Scientist: The surface in question is a mostly helical patch of the Planktothrix CRISPR-associated endonuclease Cas1, where leucines lie among polar and charged side chains. A minibinder covers it.

Target: MISLHPSPTDPINSLLSLGYTLLSQNVCSFIELAGLHTHFGNLHVPRDNHPALVSDLMEEFRAQIVDSFVSYLVNSKILLLEDFTSPDELGGVYLQPDALKKYLKHWEEKLYSEVTHPQTGYKVSLRRCIELQVREYIAALMGEVEVYRPMIWKN

Starting binder: MSEEEIIEELKEEFEEKRETLKELIKKNNDKEAEEMEEIFERVYIRFQRSLDDEDQIEALQTLIGYLSQFIEELQ

Here is the predicted structure of the unmutated complex.
């Protein structure tokens, strides 16, 4: 199967892949933390169960968090085409070191920016929104709530 | 090759490049590269047991790509 790296928007796909990688770290961390605070002590479960949980949560967050973040970086001209390397042997395009530093700084700022959590109406950090959604998903899996309510942003 | 075998190869490559980069960081006393390597290691540790195979491969390839870029810059 051909890699998705060599697309018409190779620089954009590179930014998306980095964002997805960074987001996955946050989601995985919150799942482990939730396991430490529940009687669900075997959350170190076989790959089949953990990866499906993370995959479901990642699917929800990609467009709402990562895609919008990448769009912001490009439309605001924080990142330009000159900030990327030429494709490597595997077709991969990457940010040059100075641009990577800018990406990571803005990502951190995004995570700690204040937003209104759609389900509760509380003003919290985006990082806290991710945590709340992870906890809600786990509660649904444990039967403590009837239906998982994904994070849906109004407008 | 199975996705599990691919993942193990990528993990080995990540670890090898990480050690190479750490030596170059020390040799060059490059604080910025040091900060970036620490971020990459933290990300790598955090996703280890939780991502499905496709997402893990994508994440590993992304991290290896950045490690390779820094190694080239510091040599």
């Amino acid at each position: 199967m051909i890699s998705l790296h060599p697309s018409p928007t190779d620089p954009i796909n590179s930014l998306l892949s980095l964002g997805y990688t960074l987001l996955s770290q946050n989601v995985c961390s919150f799942i482990e933390l939730a396991g430490l605070h529940t009687h669900f002590g075997n959350l170190h479960v076989p790959r089949d169960n953990h990866p499906a949980l993370v995959s479901d949560l990642m699917e929800e967050f990609r467009a709402q968090i990562v895609d919008s973040f990448v769009s912001y970086l490009v439309n605001s001209k924080i990142l330009l085409l000159e900030d990327f390397t030429s494709p490597d042997e595997l077709g991969g395009v990457y940010l040059q070191p100075d641009a990577l530093k800018k990406y990571l700084k803005h990502w951190e700022e995004k995570l700690y920016s204040e937003v209104t959590h759609p389900q509760t109406g509380y003003k919290v950090s985006l990082r806290r929104c991710i945590e709340l959604q992870v906890r809600e998903y786990i509660a649904a899996l444990m039967g403590e709530v009837e239906v998982y309510r994904p994070m849906i942003w109004k407008n | 090759m199975s996705e599990e075998e691919i993942i193990e190869e990528l993990k080995e490559e990540f670890e090898e490049k990480r050690e190479t980069l750490k030596e170059l960081i020390k040799k060059n006393n490059d604080k910025e590269a040091e900060e970036m390597e620490e971020i990459f290691e933290r990300v790598y540790i955090r996703f280890q047991r939780s991502l499905d195979d496709e997402d893990q491969i994508e994440a590993l390839q992304t991290l290896i790509g950045y490690l390779s870029q820094f190694i080239e810059e510091l040599q």

Colleague: All structures and binding outcomes here are computed, not measured.

Scientist: In the binder, loop residue D52 grazes target P51 and S55. On helix 3, E58 hydrogen-bonds to target S17, and Q61 brushes target H5. Should D52Y+E58H+Q61M be avoided?

Colleague: Yes, predicted binding drops. H58 keeps the bond and M61 meets target H5, so losing two negative charges may be the cost.

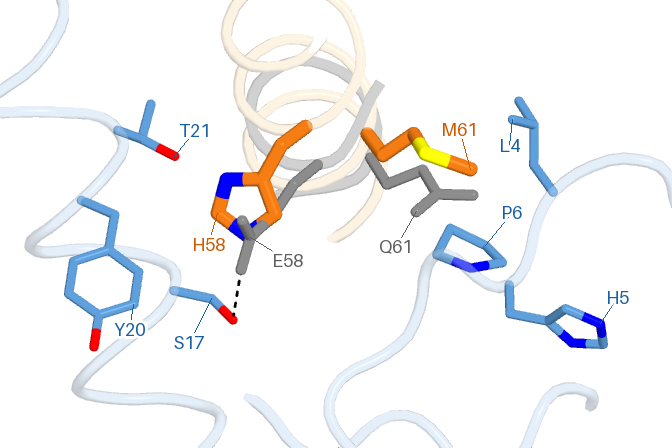
Q61M and E58H near target H5 and S17, with old side chains gray, new ones orange and target residues blue. The close-ups each come from a single predicted structure, whose polar contacts are dashed; the text counts only contacts that most of the models share.

Scientist: S50, on helix 2, touches target C28, while E58 and T62 touch target S17 and L18. True or false: S50F+E58Y+T62E binds less tightly than the running best.

Colleague: True, far less tightly in the prediction. F50 and E62 gain contacts, but Y58 disengages and the binder shifts, perhaps to accommodate the extra bulk.

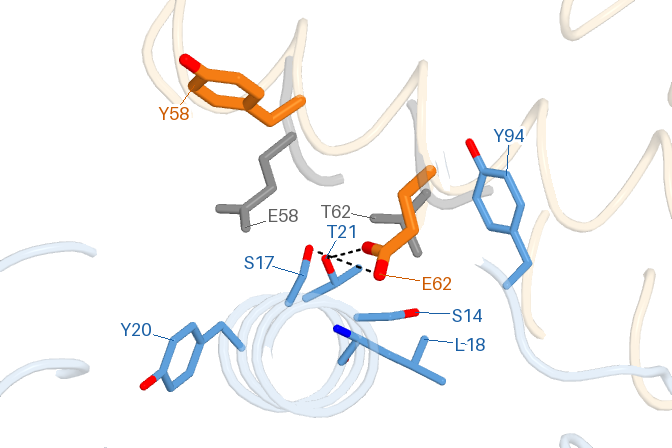
T62E and E58Y near target S17, L18 and T21.

Scientist: F40, on helix 2, rests against target L100, E58 bonds to target S17, and Q69 touches target T85 and L95. Does F40D+E58D+Q69N undermine the interface?

Colleague: Yes, modelled binding falls sharply. The binder shifts, D58 reaches target H5, and N69 keeps a backbone bond to target L95. D40 loses contact, plausibly because charge suits a leucine surface poorly.

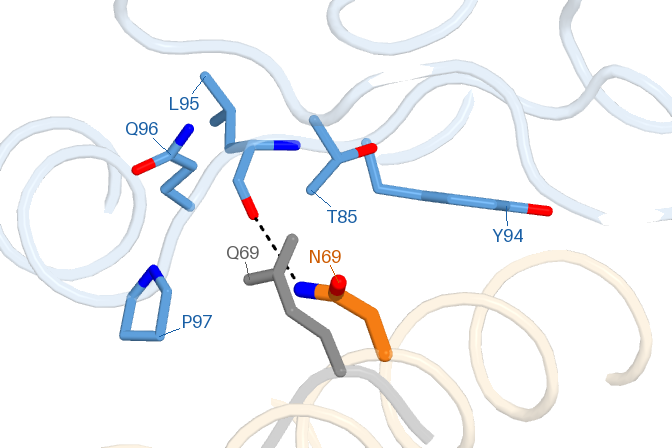
Q69N near target T85 and L95.

Scientist: E4, on helix 1, has no steady contact, and E73 touches target P97. Rate E4F+E73D.

Colleague: Neutral, by prediction. F4 stays unengaged and D73 still reaches that proline, so the shorter acid apparently suffices.

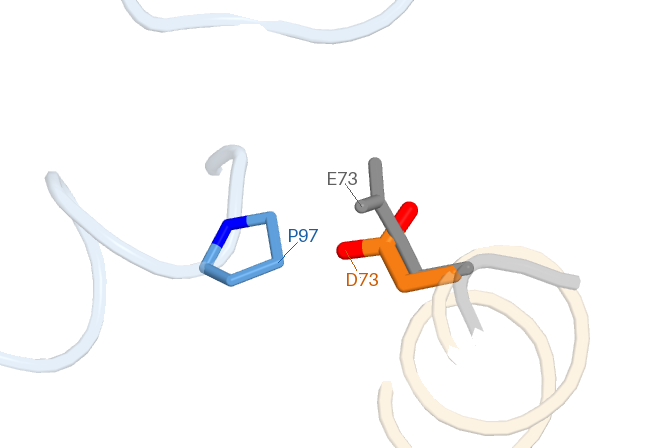
E73D beside target P97.

Scientist: F40 touches target L100. Y66, on helix 3, nestles among target L18, Y94, L95 and L100. Claim: F40N+Y66L and the running best bind about equally.

Colleague: False; predicted binding is far worse, and the binder cannot be placed reliably. Removing both rings probably strips away important hydrophobic packing.

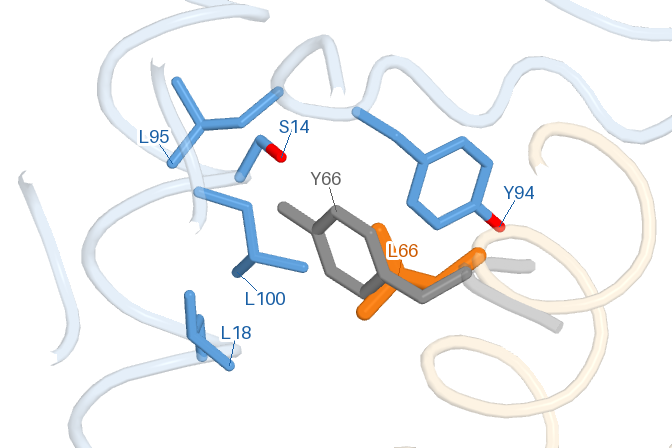
Y66L laid onto the earlier pose, near target L18, Y94, L95 and L100.

Scientist: On helix 2, binder E32 pairs with target K101 but sits near the negative target D98. F47 grazes target S24 and C28. Does E32D+F47L bind more tightly?

Colleague: Yes, it is predicted to, and becomes the running best. D32 keeps the salt bridge without the nearby like charge, and L47 settles against target S24 and Q25. Either could explain the gain.

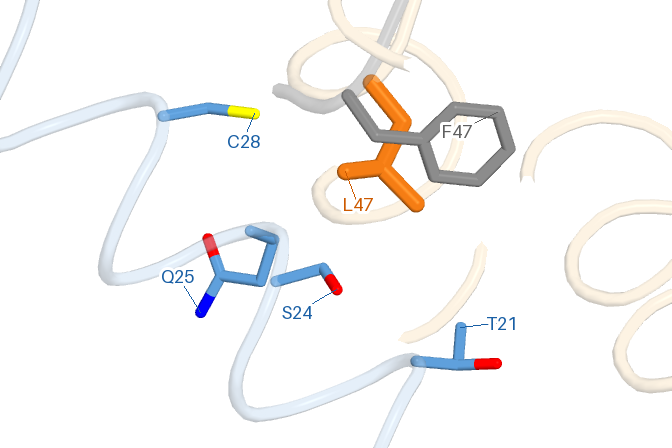
F47L near target S24, Q25 and C28.

Scientist: On helix 2, R46 lies along target Q25 and C28 and hydrogen-bonds to target S29. R49 faces a like charge, target R47. Should R46H+R49Y be avoided?

Colleague: Yes, computed binding drops steeply. Y49 bonds to target R47, but H46 switches its bond to target Q25 and binder L47 loses its packing, which may outweigh that gain.

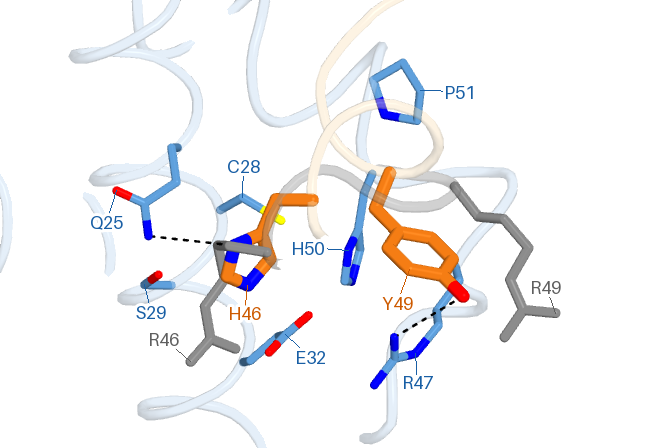
R46H and R49Y near target Q25, S29 and R47.

Scientist: L10 has no steady contact, I39 grazes target L104, and Y66 adds bonds to target S14 and L95 to its packing. True or false: L10Y+I39Y+Y66L binds less tightly.

Colleague: True, with a large predicted loss. Y10 reaches target H5 and Y39 target L22 and L104, but L66 retains only target L100. Contacts elsewhere seemingly cannot replace Y66's ring and hydroxyl.

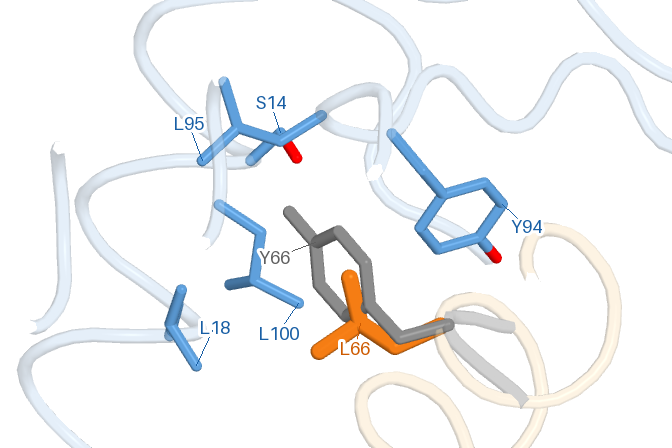
Y66L near target S14, L95 and L100.

Scientist: L10 is unengaged, and D32 pairs with target K101. Does L10I+D32Y undermine the running best?

Colleague: Yes, expected binding weakens. I10 stays unengaged, while Y32 touches target P97 and K101 but cannot form a salt bridge, the likely cost.

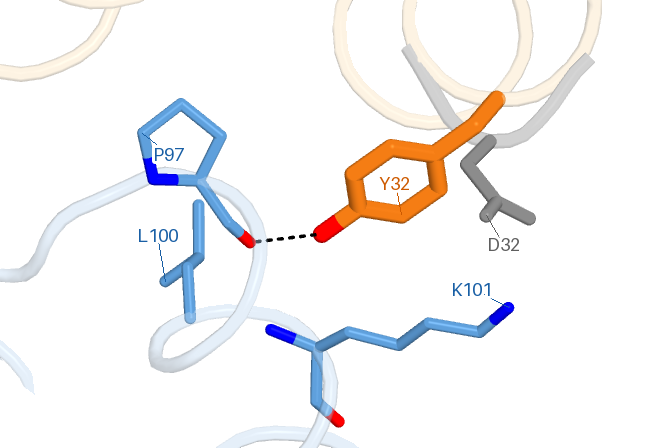
D32Y near target P97 and K101.

Scientist: V43, on helix 2, touches target Q25, and R46 bonds to target S29. Rate V43A+R46Y.

Colleague: Very harmful, by prediction. A43 hardly reaches the target, and Y46 keeps the packing without the hydrogen bond. Both losses may matter.

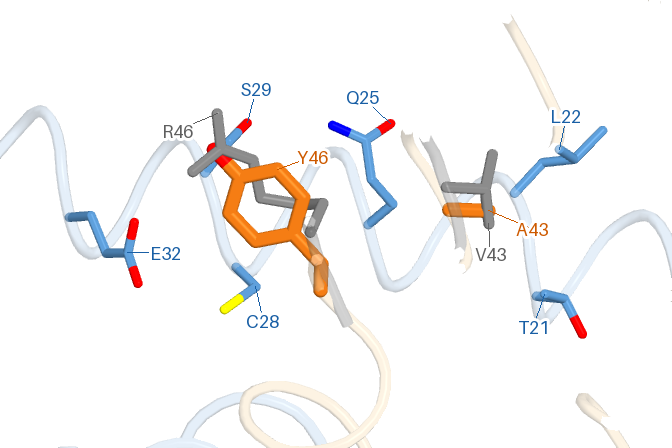
R46Y and V43A near target Q25, C28 and S29.

Scientist: R46 bonds to target S29, and Y66 to target S14 and L95. Claim: R46L+Y66H binds about as well as the running best.

Colleague: False; modelled binding is much worse, with no dependable pose. Leucine's side chain cannot hydrogen-bond, and histidine is smaller and more polar than tyrosine, so two anchors may fail together.

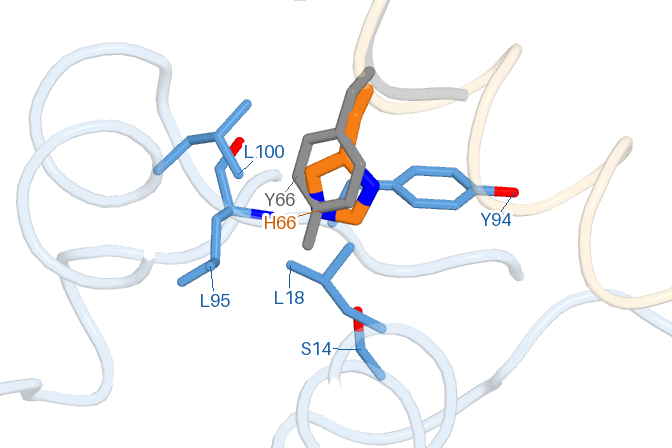
Y66H near target S14, L18 and L95.

Scientist: S50 touches target C28, and Q61 now bonds to the backbone of target H5. Does S50Y+Q61N bind more tightly?

Colleague: No, less tightly in the prediction. Y50 adds target I31 and E32, but N61 loses the bond and binder L47 loses its packing, possibly displaced by the ring.

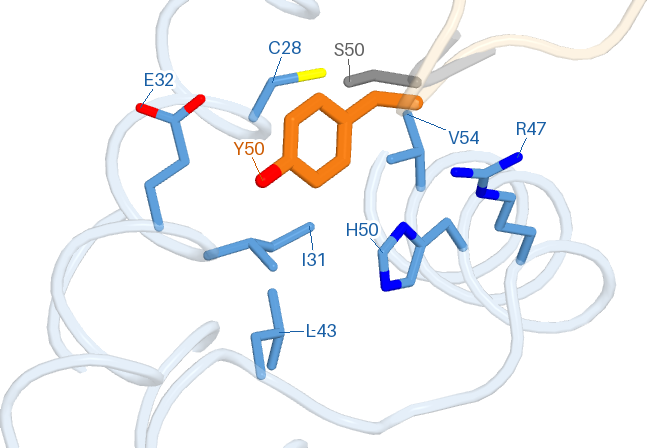
S50Y near target C28, I31 and E32.

Scientist: L47 touches target S24 and Q25, loop residue L51 target V54, and T62 target L18. Should L47A+L51D+T62V be avoided?

Colleague: Yes, predicted binding plunges. V62 keeps contact, but A47 disengages and D51 turns to target P51, A52 and S55. Its polar bonds probably compensate poorly for two lost leucines.

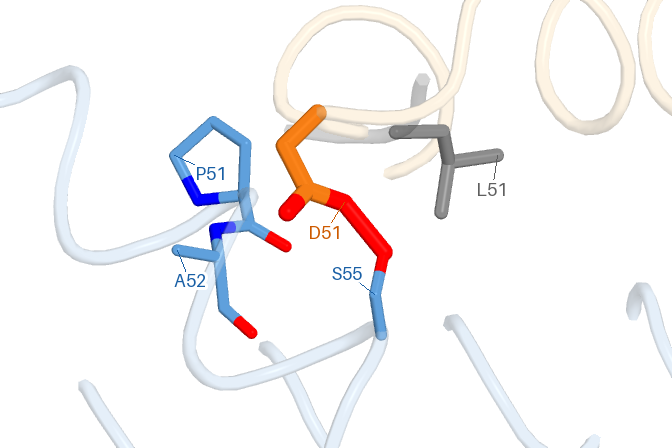
L51D near target P51, A52 and S55, with the old binder laid onto the new pose.

Scientist: On helix 3, E58 bonds to target S17, and F70 covers target P97 and L100. True or false: E58D+F70P binds less tightly.

Colleague: False; it is predicted to bind more tightly and becomes the running best. D58 disengages and P70 only brushes target P97, so their contacts don't explain it. Proline may adjust the helix, since T62 gains target S17 and Q69 gains target Y94.

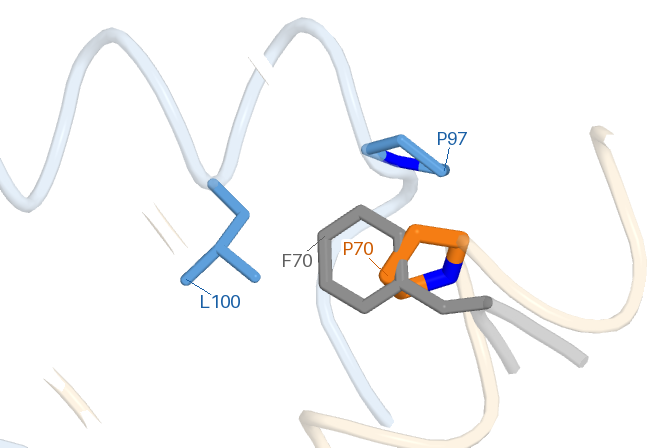
F70P near target P97 and L100.

Scientist: E9 is unengaged, L51 touches target C28 and V54, and E73 touches target P97. Does E9N+L51E+E73S undermine the interface?

Colleague: Yes, computed binding declines. N9 stays unengaged, E51 moves to target P51, and S73 scarcely reaches target P97. Putting charge at a hydrophobic contact is a plausible cause.

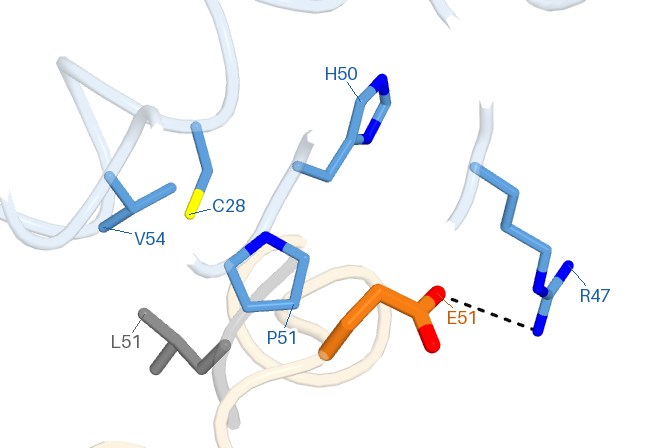
L51E near target C28, P51 and V54.

Scientist: On helix 3, L63 touches target T21, and Q69 target Y94 and P97. Rate L63A+Q69E.

Colleague: Severely harmful, by prediction, and no reliable pose emerges. Alanine may leave a gap, while glutamate brings charge to a largely nonpolar patch.

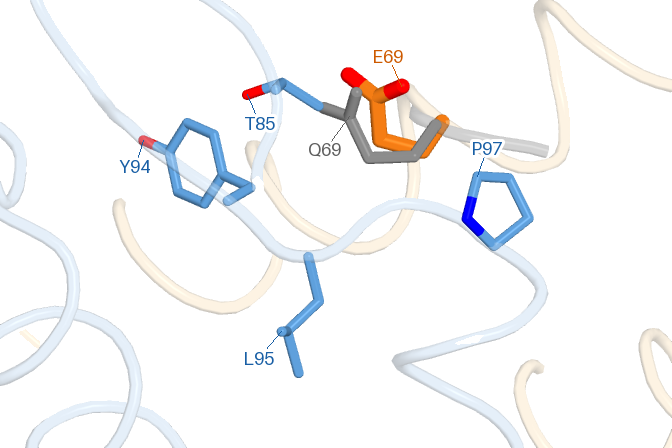
Q69E near target Y94 and P97.

Scientist: R49 lies against target R47, S50 touches target C28, and A59 grazes target T21. Claim: R49Y+S50N+A59P and the running best bind about equally.

Colleague: False; this mutant is predicted to bind better and becomes the running best. Y49 meets target E32 and R47, N50 hydrogen-bonds to target E32 and H50, and R46 gains a salt bridge to target E32. P59 still only grazes the target. Less repulsion and the new polar network probably help, though Y49 also appeared in a losing mutant.

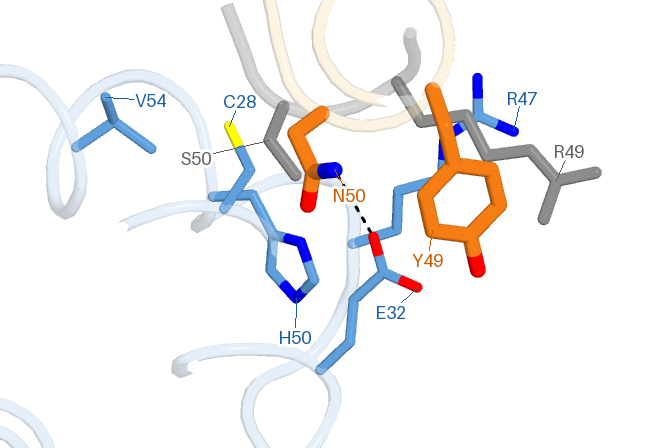
S50N and R49Y near target E32, R47 and H50.

Scientist: L47 touches target S24, N50 bonds to target E32 and H50, and D52 touches target P51. Does L47I+N50R+D52S bind more tightly?

Colleague: No, expected binding is weaker. I47 loosens, S52 disengages, and R50 lies against target C28 and I31 without those bonds. Arginine may be too long for the network.

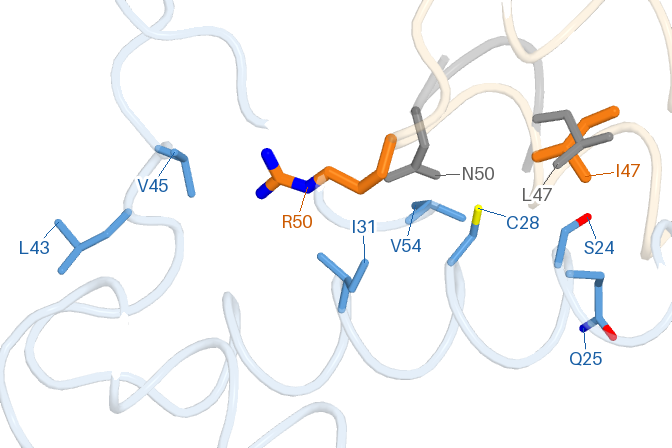
N50R and L47I near target S24, C28 and I31.

Scientist: Which design is best overall?

Colleague: The one carrying E32D+F47L+R49Y+S50N+E58D+A59P+F70P, with a confidently modelled interface and far better predicted binding than the start.

Final binder: MSEEEIIEELKEEFEEKRETLKELIKKNNDKDAEEMEEIFERVYIRLQYNLDDEDQIDPLQTLIGYLSQPIEELQ

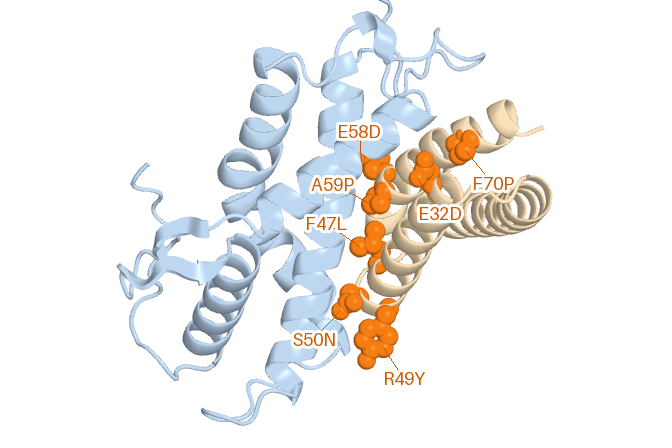
The final complex, with the target pale blue, the binder pale orange and changed side chains as orange spheres.

Scientist: What does this target want from a binder?

Colleague: Changes always came in groups, so individual roles are inferred. The predictions favor tyrosine at binder position 66, its ring among target L18, Y94, L95 and L100 and its hydroxyl by target S14. They also favor arginine at 46, reaching target Q25, S29 and E32. Every mutant replacing either fares far worse.

Around these, they favor a short acid at 32 for target K101, an uncharged aromatic at 49 beside target R47, and a compact amide at 50 for target E32 and H50. Binder M36, V43, L47, L51 and L63 supply hydrophobic packing, supported by T62, Q69 and E73. The predictions argue against bulk at 50, acids at 51 and alanine at 43, 47 or 63, and against trading an anchoring bond for extra contacts elsewhere.